An antibody Fv against a Sphingomonas winged helix protein

The starting design was an antibody Fv set against a winged helix DNA-binding protein from Sphingomonas, or possibly one domain of it. All structures and changes in binding described here were predicted, not measured.

Target: MAAIAARAASATDGHSDHVATAYRLYRERRARLQSFSQSFSIFGEPGWDILLEIYLADTIGRAMCVGTACLAADVAQTTGLRWLAKLEKIGLVLRQDDPTDGRRGLVMLTSRGRAEMERYLARIADEED

Starting design: VH: EVQLVESGGGVVQPGRSLRLSCAASGFTFSKYLMHWVRQAPGKGPEWVAVIAFFGGLTHSADSVKGRFTISRDNSFNTLYLQMNSLGPEDTAVYYCARSTPGQSSGSTTHSFGFWGQGTLVTVSS VL: QSVLTQPPSVSGAPGQRVTISCTGSSSNSEGIGSVHWYQQLPGRAPKLLIFDNDKRPSGVPDRFSGSKSGTSASLAITGLQTEDEAYYYCQSRSYSLNQQVFGGGTKVTVL

Computed backbone of the complex, before any changes:
């Protein structure tokens, strides 16, 4: 009881920094899109936007539908699918057929993808201090 | 000490709605993922929903998707569950739970280190 | 049937060792995630007993231990005591259901 509470208390300060940082990055990117007229034509990091969305869903234990993940990039679906395939090829995400609906694909973060994202988030969270 | 106190349970007819509340104390509520977990009489627990500490990001079990909505108010340290279109299968004790994400590889598996005492919801005609 | 399968009951005399299995479906490529275990006394909320397969929270006696191999996990109770009579649940993540899942539970009876 006490060790889990103590570890949770320690992890709260450290573990919530990663998730809070990721959520702040997400909100900042959406705020940029909403603040600049025609921002859609001058900003673009589809691979990062898709990866960030998949990471956030992972923090609450949710795999995403492939279509939903592609929407995170705010690009044509075919472009989003191409970026998703790149993320899969380099081992950051994986796709599976939805066992309850064979027309739907699910995408989730791999162990490598989670580790690399959390390394990055830890670096930028430390810079906030 | 961490305390979670659920309220709002009761007896309702099928098709009706209920809103459950969970009052949290003894920790910084806004820094934790929060869950609802329910347990039907004589059965094991069933995870219902999770909400991230910033609100907006949620996930629910297929059995309640579209009918139940998890929410939180960090200024009042309170977690909520809005339950619509209730049926007999929703009869259970509903627990508020605080989680820590698992650290093993793969998808996140949450452990539930702190639970409330639960509030009983009975749906009967 | 739950996605995580546990025997419905096990029993042992005081001082003995009992084990409880928790077996997940192998129908998805990753199986199940980390396994956590809970003890539930009658009329009480579940209590976390083992987390991340084999880690024991402070305040939980070392006679409780856990392990995981592939899609199967096990909880062991050594030196069984009368207060260990309870229901025990495993819990993990299901890829096929895209959610957290609990086993159906195992009643431990102390003879």

Numbering runs sequentially along each chain. Heavy-chain V50, L57, H59 and H110 gathered around the target's I60, at the end of a helix, while heavy-chain F53 and F54 lay against the helix bearing target V19 and Y23. Heavy-chain T108 hydrogen-bonded to target D58 and R114. The light chain met the target's G61–A63 loop and its strand residues Q96 and M108. Each step made several swaps in the incumbent, the best design up to that point.

Step 1. Heavy-chain Y32S, in CDR-H1, removed a ring that lay against and hydrogen-bonded to target T12, and light-chain S96A, in CDR-L3, replaced a serine that grazed target P99. The model suggested higher affinity, and this variant became the incumbent. The pose shifted, leaving the serine without a steady partner and the alanine brushing target Q96. The T12 contact seemed dispensable, but the new contacts did not explain the gain.

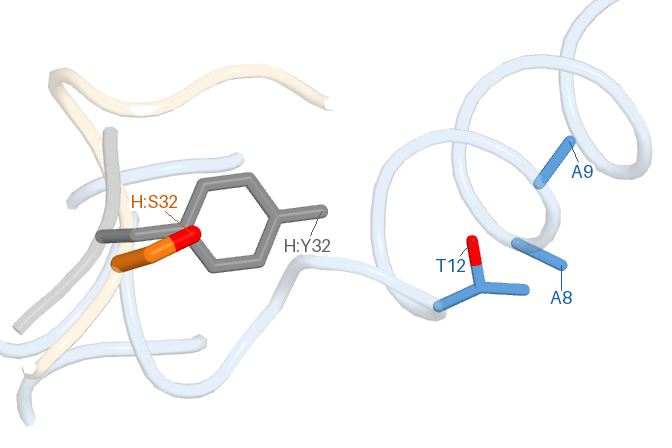
Heavy-chain Y32S near target A8, A9 and T12, with the old side chain gray, the new one orange and target residues blue, as in all close-ups. Dashes in these pictures mark polar contacts in a single prediction; the discussion ignores those that don't recur across predictions.

Step 2. Heavy-chain L57W enlarged a CDR-H2 leucine resting on target I60, and heavy-chain T108H replaced the CDR-H3 threonine bonded to target D58 and R114. Following these swaps, the target was predicted to be bound far worse than by the incumbent. No reliable pose emerged. Either larger ring might have crowded the interface, and this pair could not say which.

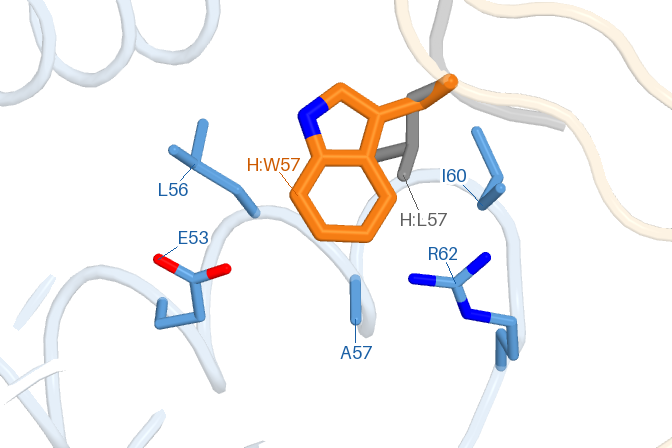
Heavy-chain L57W, laid onto the earlier pose, near target L56, I60 and R62.

Step 3. Heavy-chain L57W was paired with heavy-chain H110L, which removed a CDR-H3 hydrogen bond to the backbone of target T59. Predicted affinity fell steeply, and the model could not place the binder with confidence. Suspicion settled on the shared tryptophan, although the lost hydrogen bond was also a candidate.

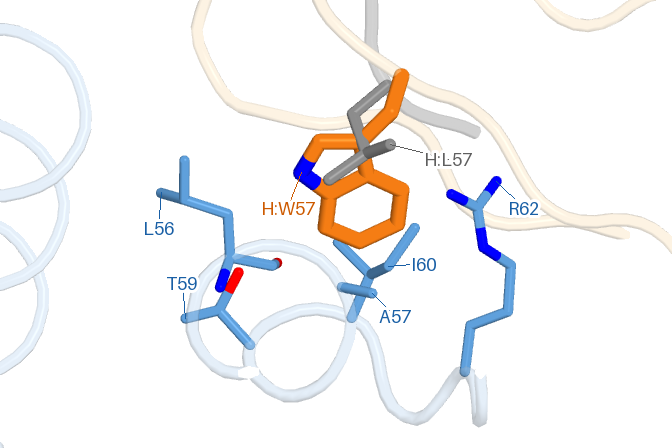
Heavy-chain L57W, laid onto the earlier pose, near target T59, I60 and R62.

Step 4. Heavy-chain G55D put an acid where a CDR-H2 glycine skimmed target Y23, and light-chain Y95D put another where a CDR-L3 tyrosine leaned on target M108. This variant had lower computed affinity than the incumbent. Heavy-chain D55 lay close to target E53, and light-chain D95 held no steady contact. In the shifted pose, light-chain R93 lost its salt bridge to target D58. Charge repulsion and lost nonpolar packing probably outweighed the contacts gained elsewhere.

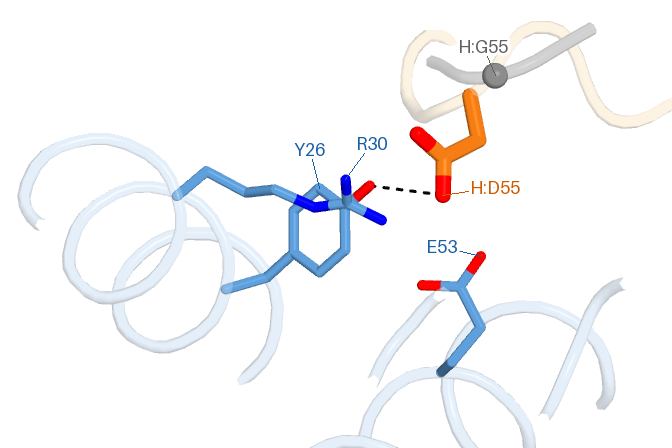
Heavy-chain G55D near target Y26, R30 and E53, with the old binder laid onto the new pose.

Step 5. Heavy-chain S32Y restored the original tyrosine where serine had no steady contact, while heavy-chain L57W and light-chain Y95D replaced the residues against target I60 and M108. Upon these swaps, the complex was predicted to form far less readily. With no trustworthy pose and all three swaps already suspect, the blame could not be divided.

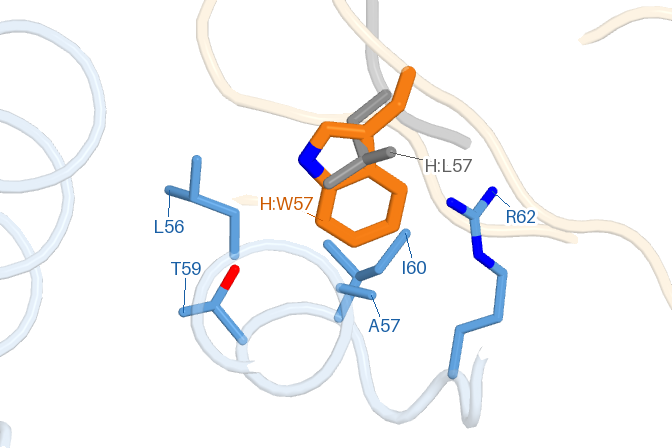
Heavy-chain L57W, laid onto the earlier pose, near target L56, A57 and I60.

Step 6. Heavy-chain L57W, again beside target I60, came with heavy-chain G106T, at a CDR-H3 glycine whose backbone bonded to target R114. The model suggested much lower affinity and gave no dependable pose. Tryptophan had now fared badly with each of its different partners, so the space beside target I60 was probably too tight for its double ring.

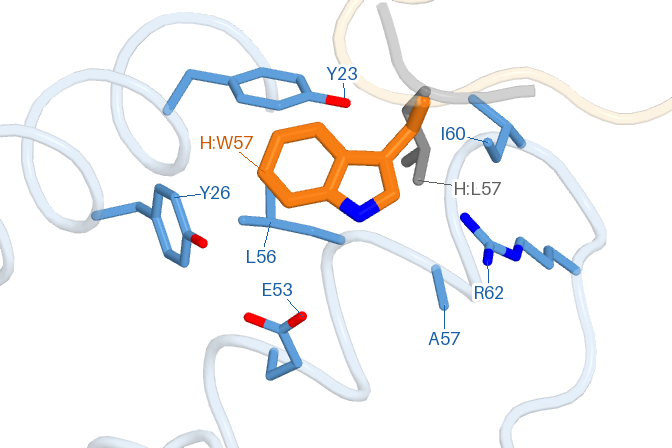
Heavy-chain L57W near target Y23, L56, I60 and R62.

Step 7. Heavy-chain F54Q replaced the CDR-H2 ring lying on target V19, Y23 and L56. In CDR-H3, heavy-chain P101A removed a proline against target H15, and heavy-chain S105G removed a serine with no steady partner. The target was then expected to be bound worse, and the pose was uncertain. A polar amide would suit that nonpolar patch poorly, though the other swaps may also have loosened CDR-H3.

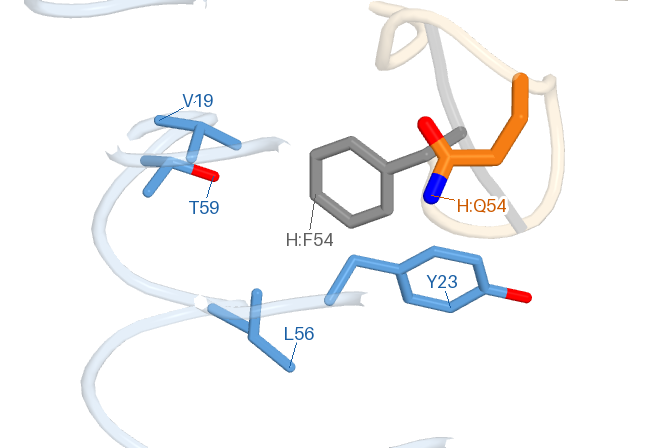
Heavy-chain F54Q, laid onto the earlier pose, near target V19, Y23 and L56.

Step 8. Heavy-chain G106T and T108H changed the two CDR-H3 residues that hydrogen-bonded to target R114, the latter also reaching target D58. Predicted affinity came out about level, so the incumbent stayed. The histidine kept both hydrogen bonds and also lay against those two residues, while the new threonine's backbone bonded to target S111. That both swaps were tolerated here strengthened the case against tryptophan in steps 2 and 6.

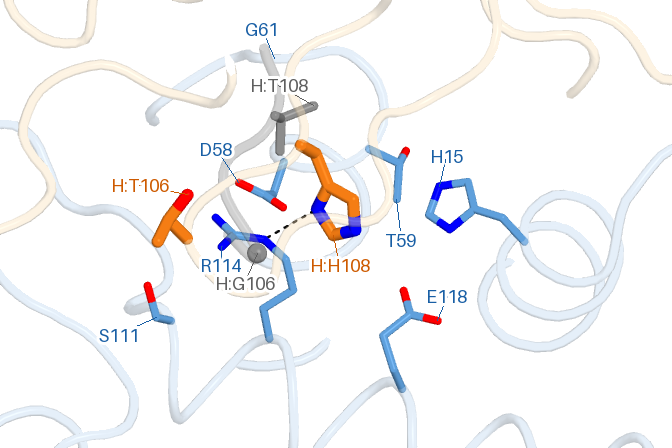
Heavy-chain T108H and G106T near target D58, S111 and R114.

Step 9. Heavy-chain H110T replaced the histidine bonded to the backbone of target T59. Light-chain R93V replaced a CDR-L3 arginine that formed a salt bridge with target D58 and rested on target G61, though close to the like-charged target R114. This variant's computed affinity was far below the incumbent's, with no convincing pose. Valine cannot form a salt bridge, and both shorter side chains may have left gaps.

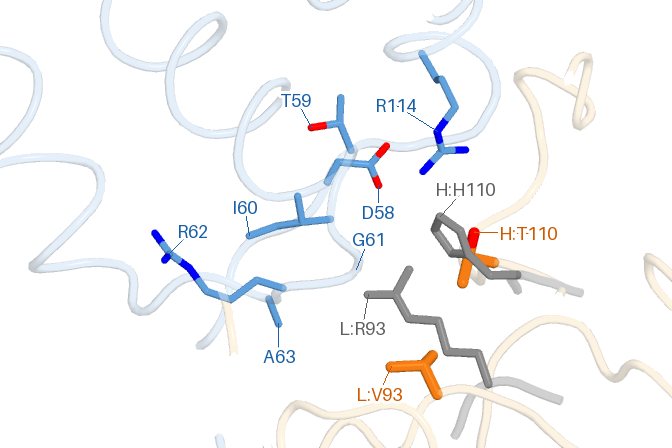
Light-chain R93V and heavy-chain H110T near target D58, T59, G61 and R114.

Step 10. Heavy-chain F54Y added a hydroxyl to the ring on target V19, Y23 and L56, and heavy-chain L57Y put a ring against target I60. Upon these swaps, the modelled complex formed much less readily and had no well-defined pose. Tyrosine at heavy-chain position 57 may have crowded the site as tryptophan seemed to, while the hydroxyl at 54 may have been costly to bury.

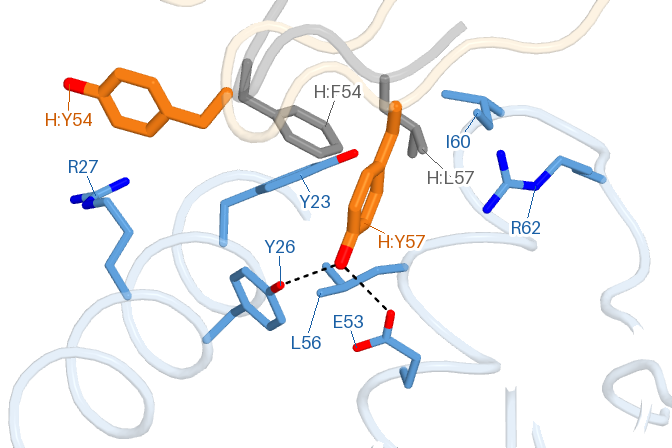
Heavy-chain L57Y and F54Y near target Y23, L56 and I60.

Step 11. Heavy-chain V50P altered a CDR-H2 valine touching target I60, and light-chain Y95E replaced the tyrosine on target M108. The model suggested far lower affinity and found no reliable placement. Proline could have distorted the start of CDR-H2, and glutamate, like aspartate before it, would be a poor partner for methionine.

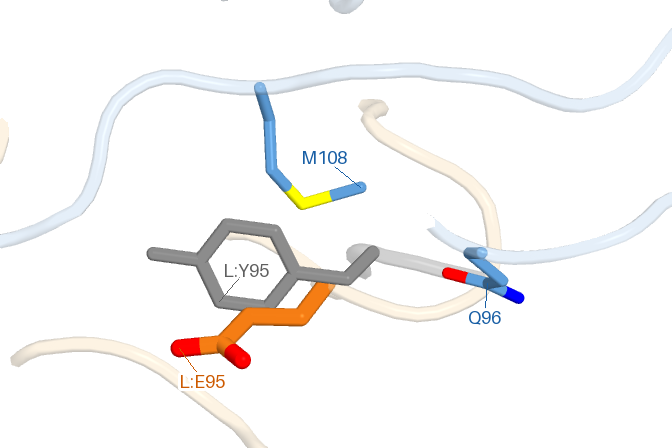
Light-chain Y95E, laid onto the earlier pose, near target Q96 and M108.

Step 12. Heavy-chain G106D replaced the glycine bonded to target R114, and light-chain N98R replaced a CDR-L3 asparagine that lay on target A63 and bonded to its backbone. Following these swaps, the target was predicted to be bound worse. The aspartate found no steady partner, and the arginine rested on target G61 and A63 without the hydrogen bond. The pose shifted and light-chain R93 again lost its salt bridge, losses that new CDR-H2 packing apparently did not repay.

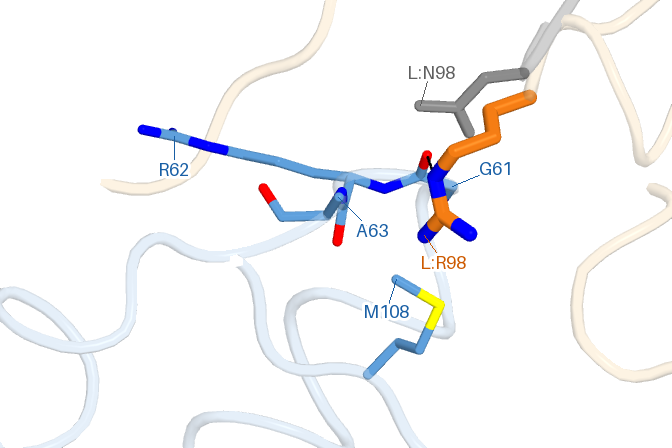
Light-chain N98R near target G61, R62 and A63, with the old binder laid onto the new pose.

Step 13. Heavy-chain T108I and H110L put nonpolar side chains in place of those hydrogen-bonded to target D58, R114 and the T59 backbone. Predicted affinity was roughly unchanged, and the incumbent was kept. The isoleucine lay against target D58 and R114, and the leucine against target I60. Packing appeared to make up for the lost hydrogen bonds, which also made leucine an unlikely culprit in step 3.

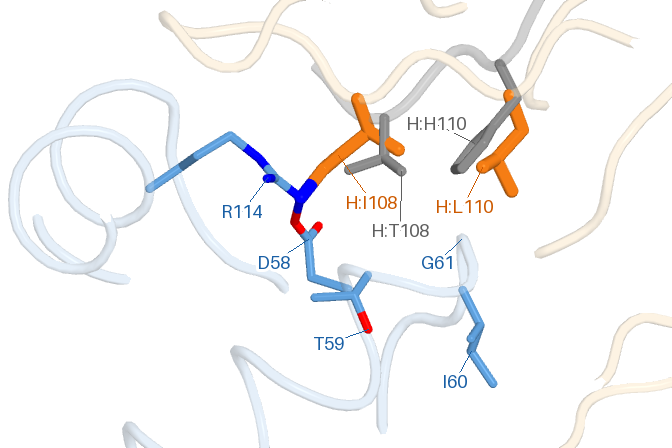
Heavy-chain T108I and H110L near target D58, T59, I60 and R114.

Step 14. Heavy-chain G106T, T108H and H110L were combined, replacing the CDR-H3 residues bonded to target R114, D58 and T59. This variant had higher computed affinity and became the incumbent. The histidine nestled among target H15, Y55, D58, T59 and R114, hydrogen-bonding to target D58 and E118. The threonine touched target E118, the leucine met target I60, and light-chain Y95 gained a bond to target R114. Only H110L separated this variant from step 8, so leucine helped in this setting, perhaps by letting the histidine settle deeper.

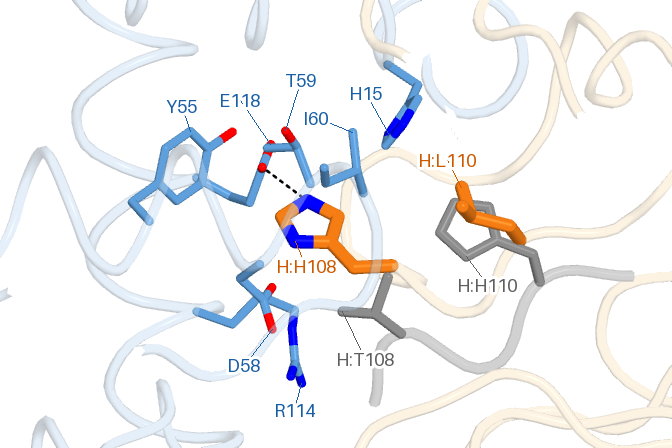
Heavy-chain T108H and H110L near target H15, Y55, D58, I60 and E118.

Step 15. Heavy-chain F54Y, H108Y and L110Y put tyrosines at the target's V19 patch, its D58 site and I60, respectively. Upon these swaps, the complex was predicted to form far less readily. Every tyrosine made hydrogen bonds: heavy-chain Y54 to target T59, Y108 to target E118, and Y110 to target H15 and the T59 backbone. However, Y54 lost target L56, and Y108 lost target Y55, D58 and T59. The new bonds probably could not replace that close fit.

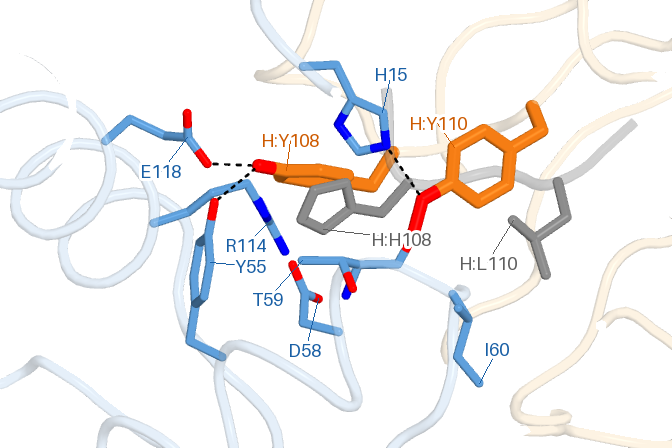
Heavy-chain H108Y and L110Y near target H15, D58, T59, I60 and E118.

Step 16. Heavy-chain T106E replaced the threonine on target E118, and light-chain Q100N shortened a CDR-L3 glutamine that grazed target G61. The model suggested lower affinity. The glutamate only brushed target R114, and the asparagine had no steady contact. Heavy-chain H108 lost its packing on target H15 and Y55 and its bond to target D58. An acid near target E118 may have unsettled the loop, which would also fit step 12.

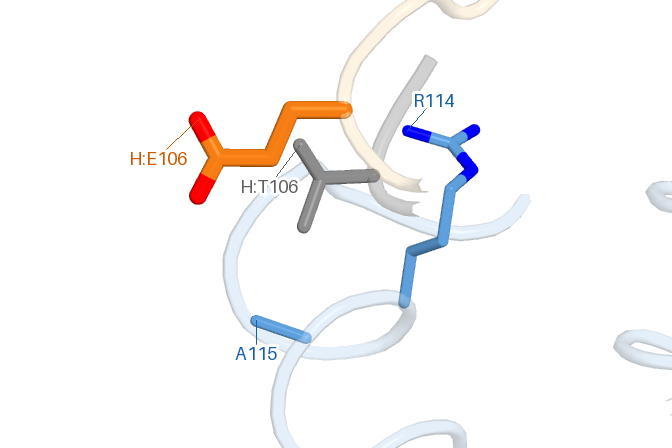
Heavy-chain T106E near target R114 and A115, with the old binder laid onto the new pose.

Step 17. Heavy-chain L33V shortened a CDR-H1 leucine that had touched target I60 since step 14, and heavy-chain S99N changed a CDR-H3 serine with no steady target contact. Following these swaps, the target was predicted to be bound better, and the variant became the incumbent. The valine still met target I60, the asparagine had no steady target partner, and heavy-chain L57 gained contact with target R62. A subtly better fit was plausible, but neither swap could be credited alone.

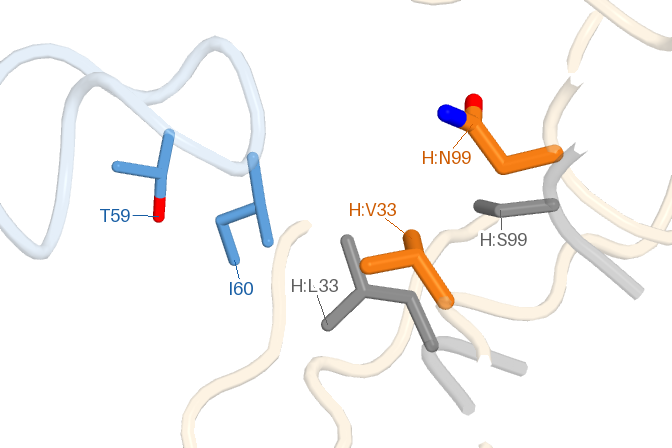
Heavy-chain L33V and S99N near target T59 and I60.

The step 17 design was the best overall, with a confidently modelled interface and predicted binding far better than the starting design's. It carried heavy-chain Y32S, L33V, S99N, G106T, T108H and H110L, together with light-chain S96A.

Final design: VH: EVQLVESGGGVVQPGRSLRLSCAASGFTFSKSVMHWVRQAPGKGPEWVAVIAFFGGLTHSADSVKGRFTISRDNSFNTLYLQMNSLGPEDTAVYYCARNTPGQSSTSHTLSFGFWGQGTLVTVSS VL: QSVLTQPPSVSGAPGQRVTISCTGSSSNSEGIGSVHWYQQLPGRAPKLLIFDNDKRPSGVPDRFSGSKSGTSASLAITGLQTEDEAYYYCQSRSYALNQQVFGGGTKVTVL

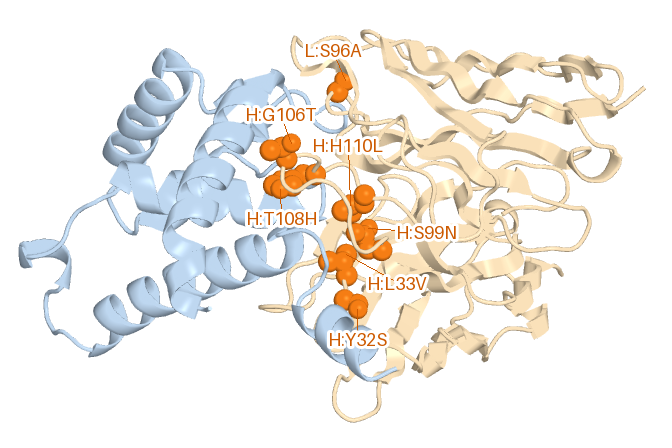
The whole final complex, with the target pale blue, the binder pale orange and side chains that differ from the start as orange spheres.

The predictions favored surrounding the target's I60 with modest aliphatic side chains, here heavy-chain V33, V50, L57 and L110, and covering its V19, Y23 and L56 patch with phenylalanine at heavy-chain 54. At target D58, R114 and E118, they favored a heavy-chain H108 that could both pack and hydrogen-bond, in company with T106 and L110. On the light chain, they favored keeping R93 paired with target D58, Y95 on target M108 and N98 bonded to the target's A63 backbone.

The predictions disfavored large aromatic rings at heavy-chain 57, more polar replacements at heavy-chain 54, added tyrosines at heavy-chain 108 and 110, and acids at heavy-chain 55 and 106 or light-chain 95. Because swaps always came in groups, these remain inferences, with the firmest being to avoid tryptophan at heavy-chain 57.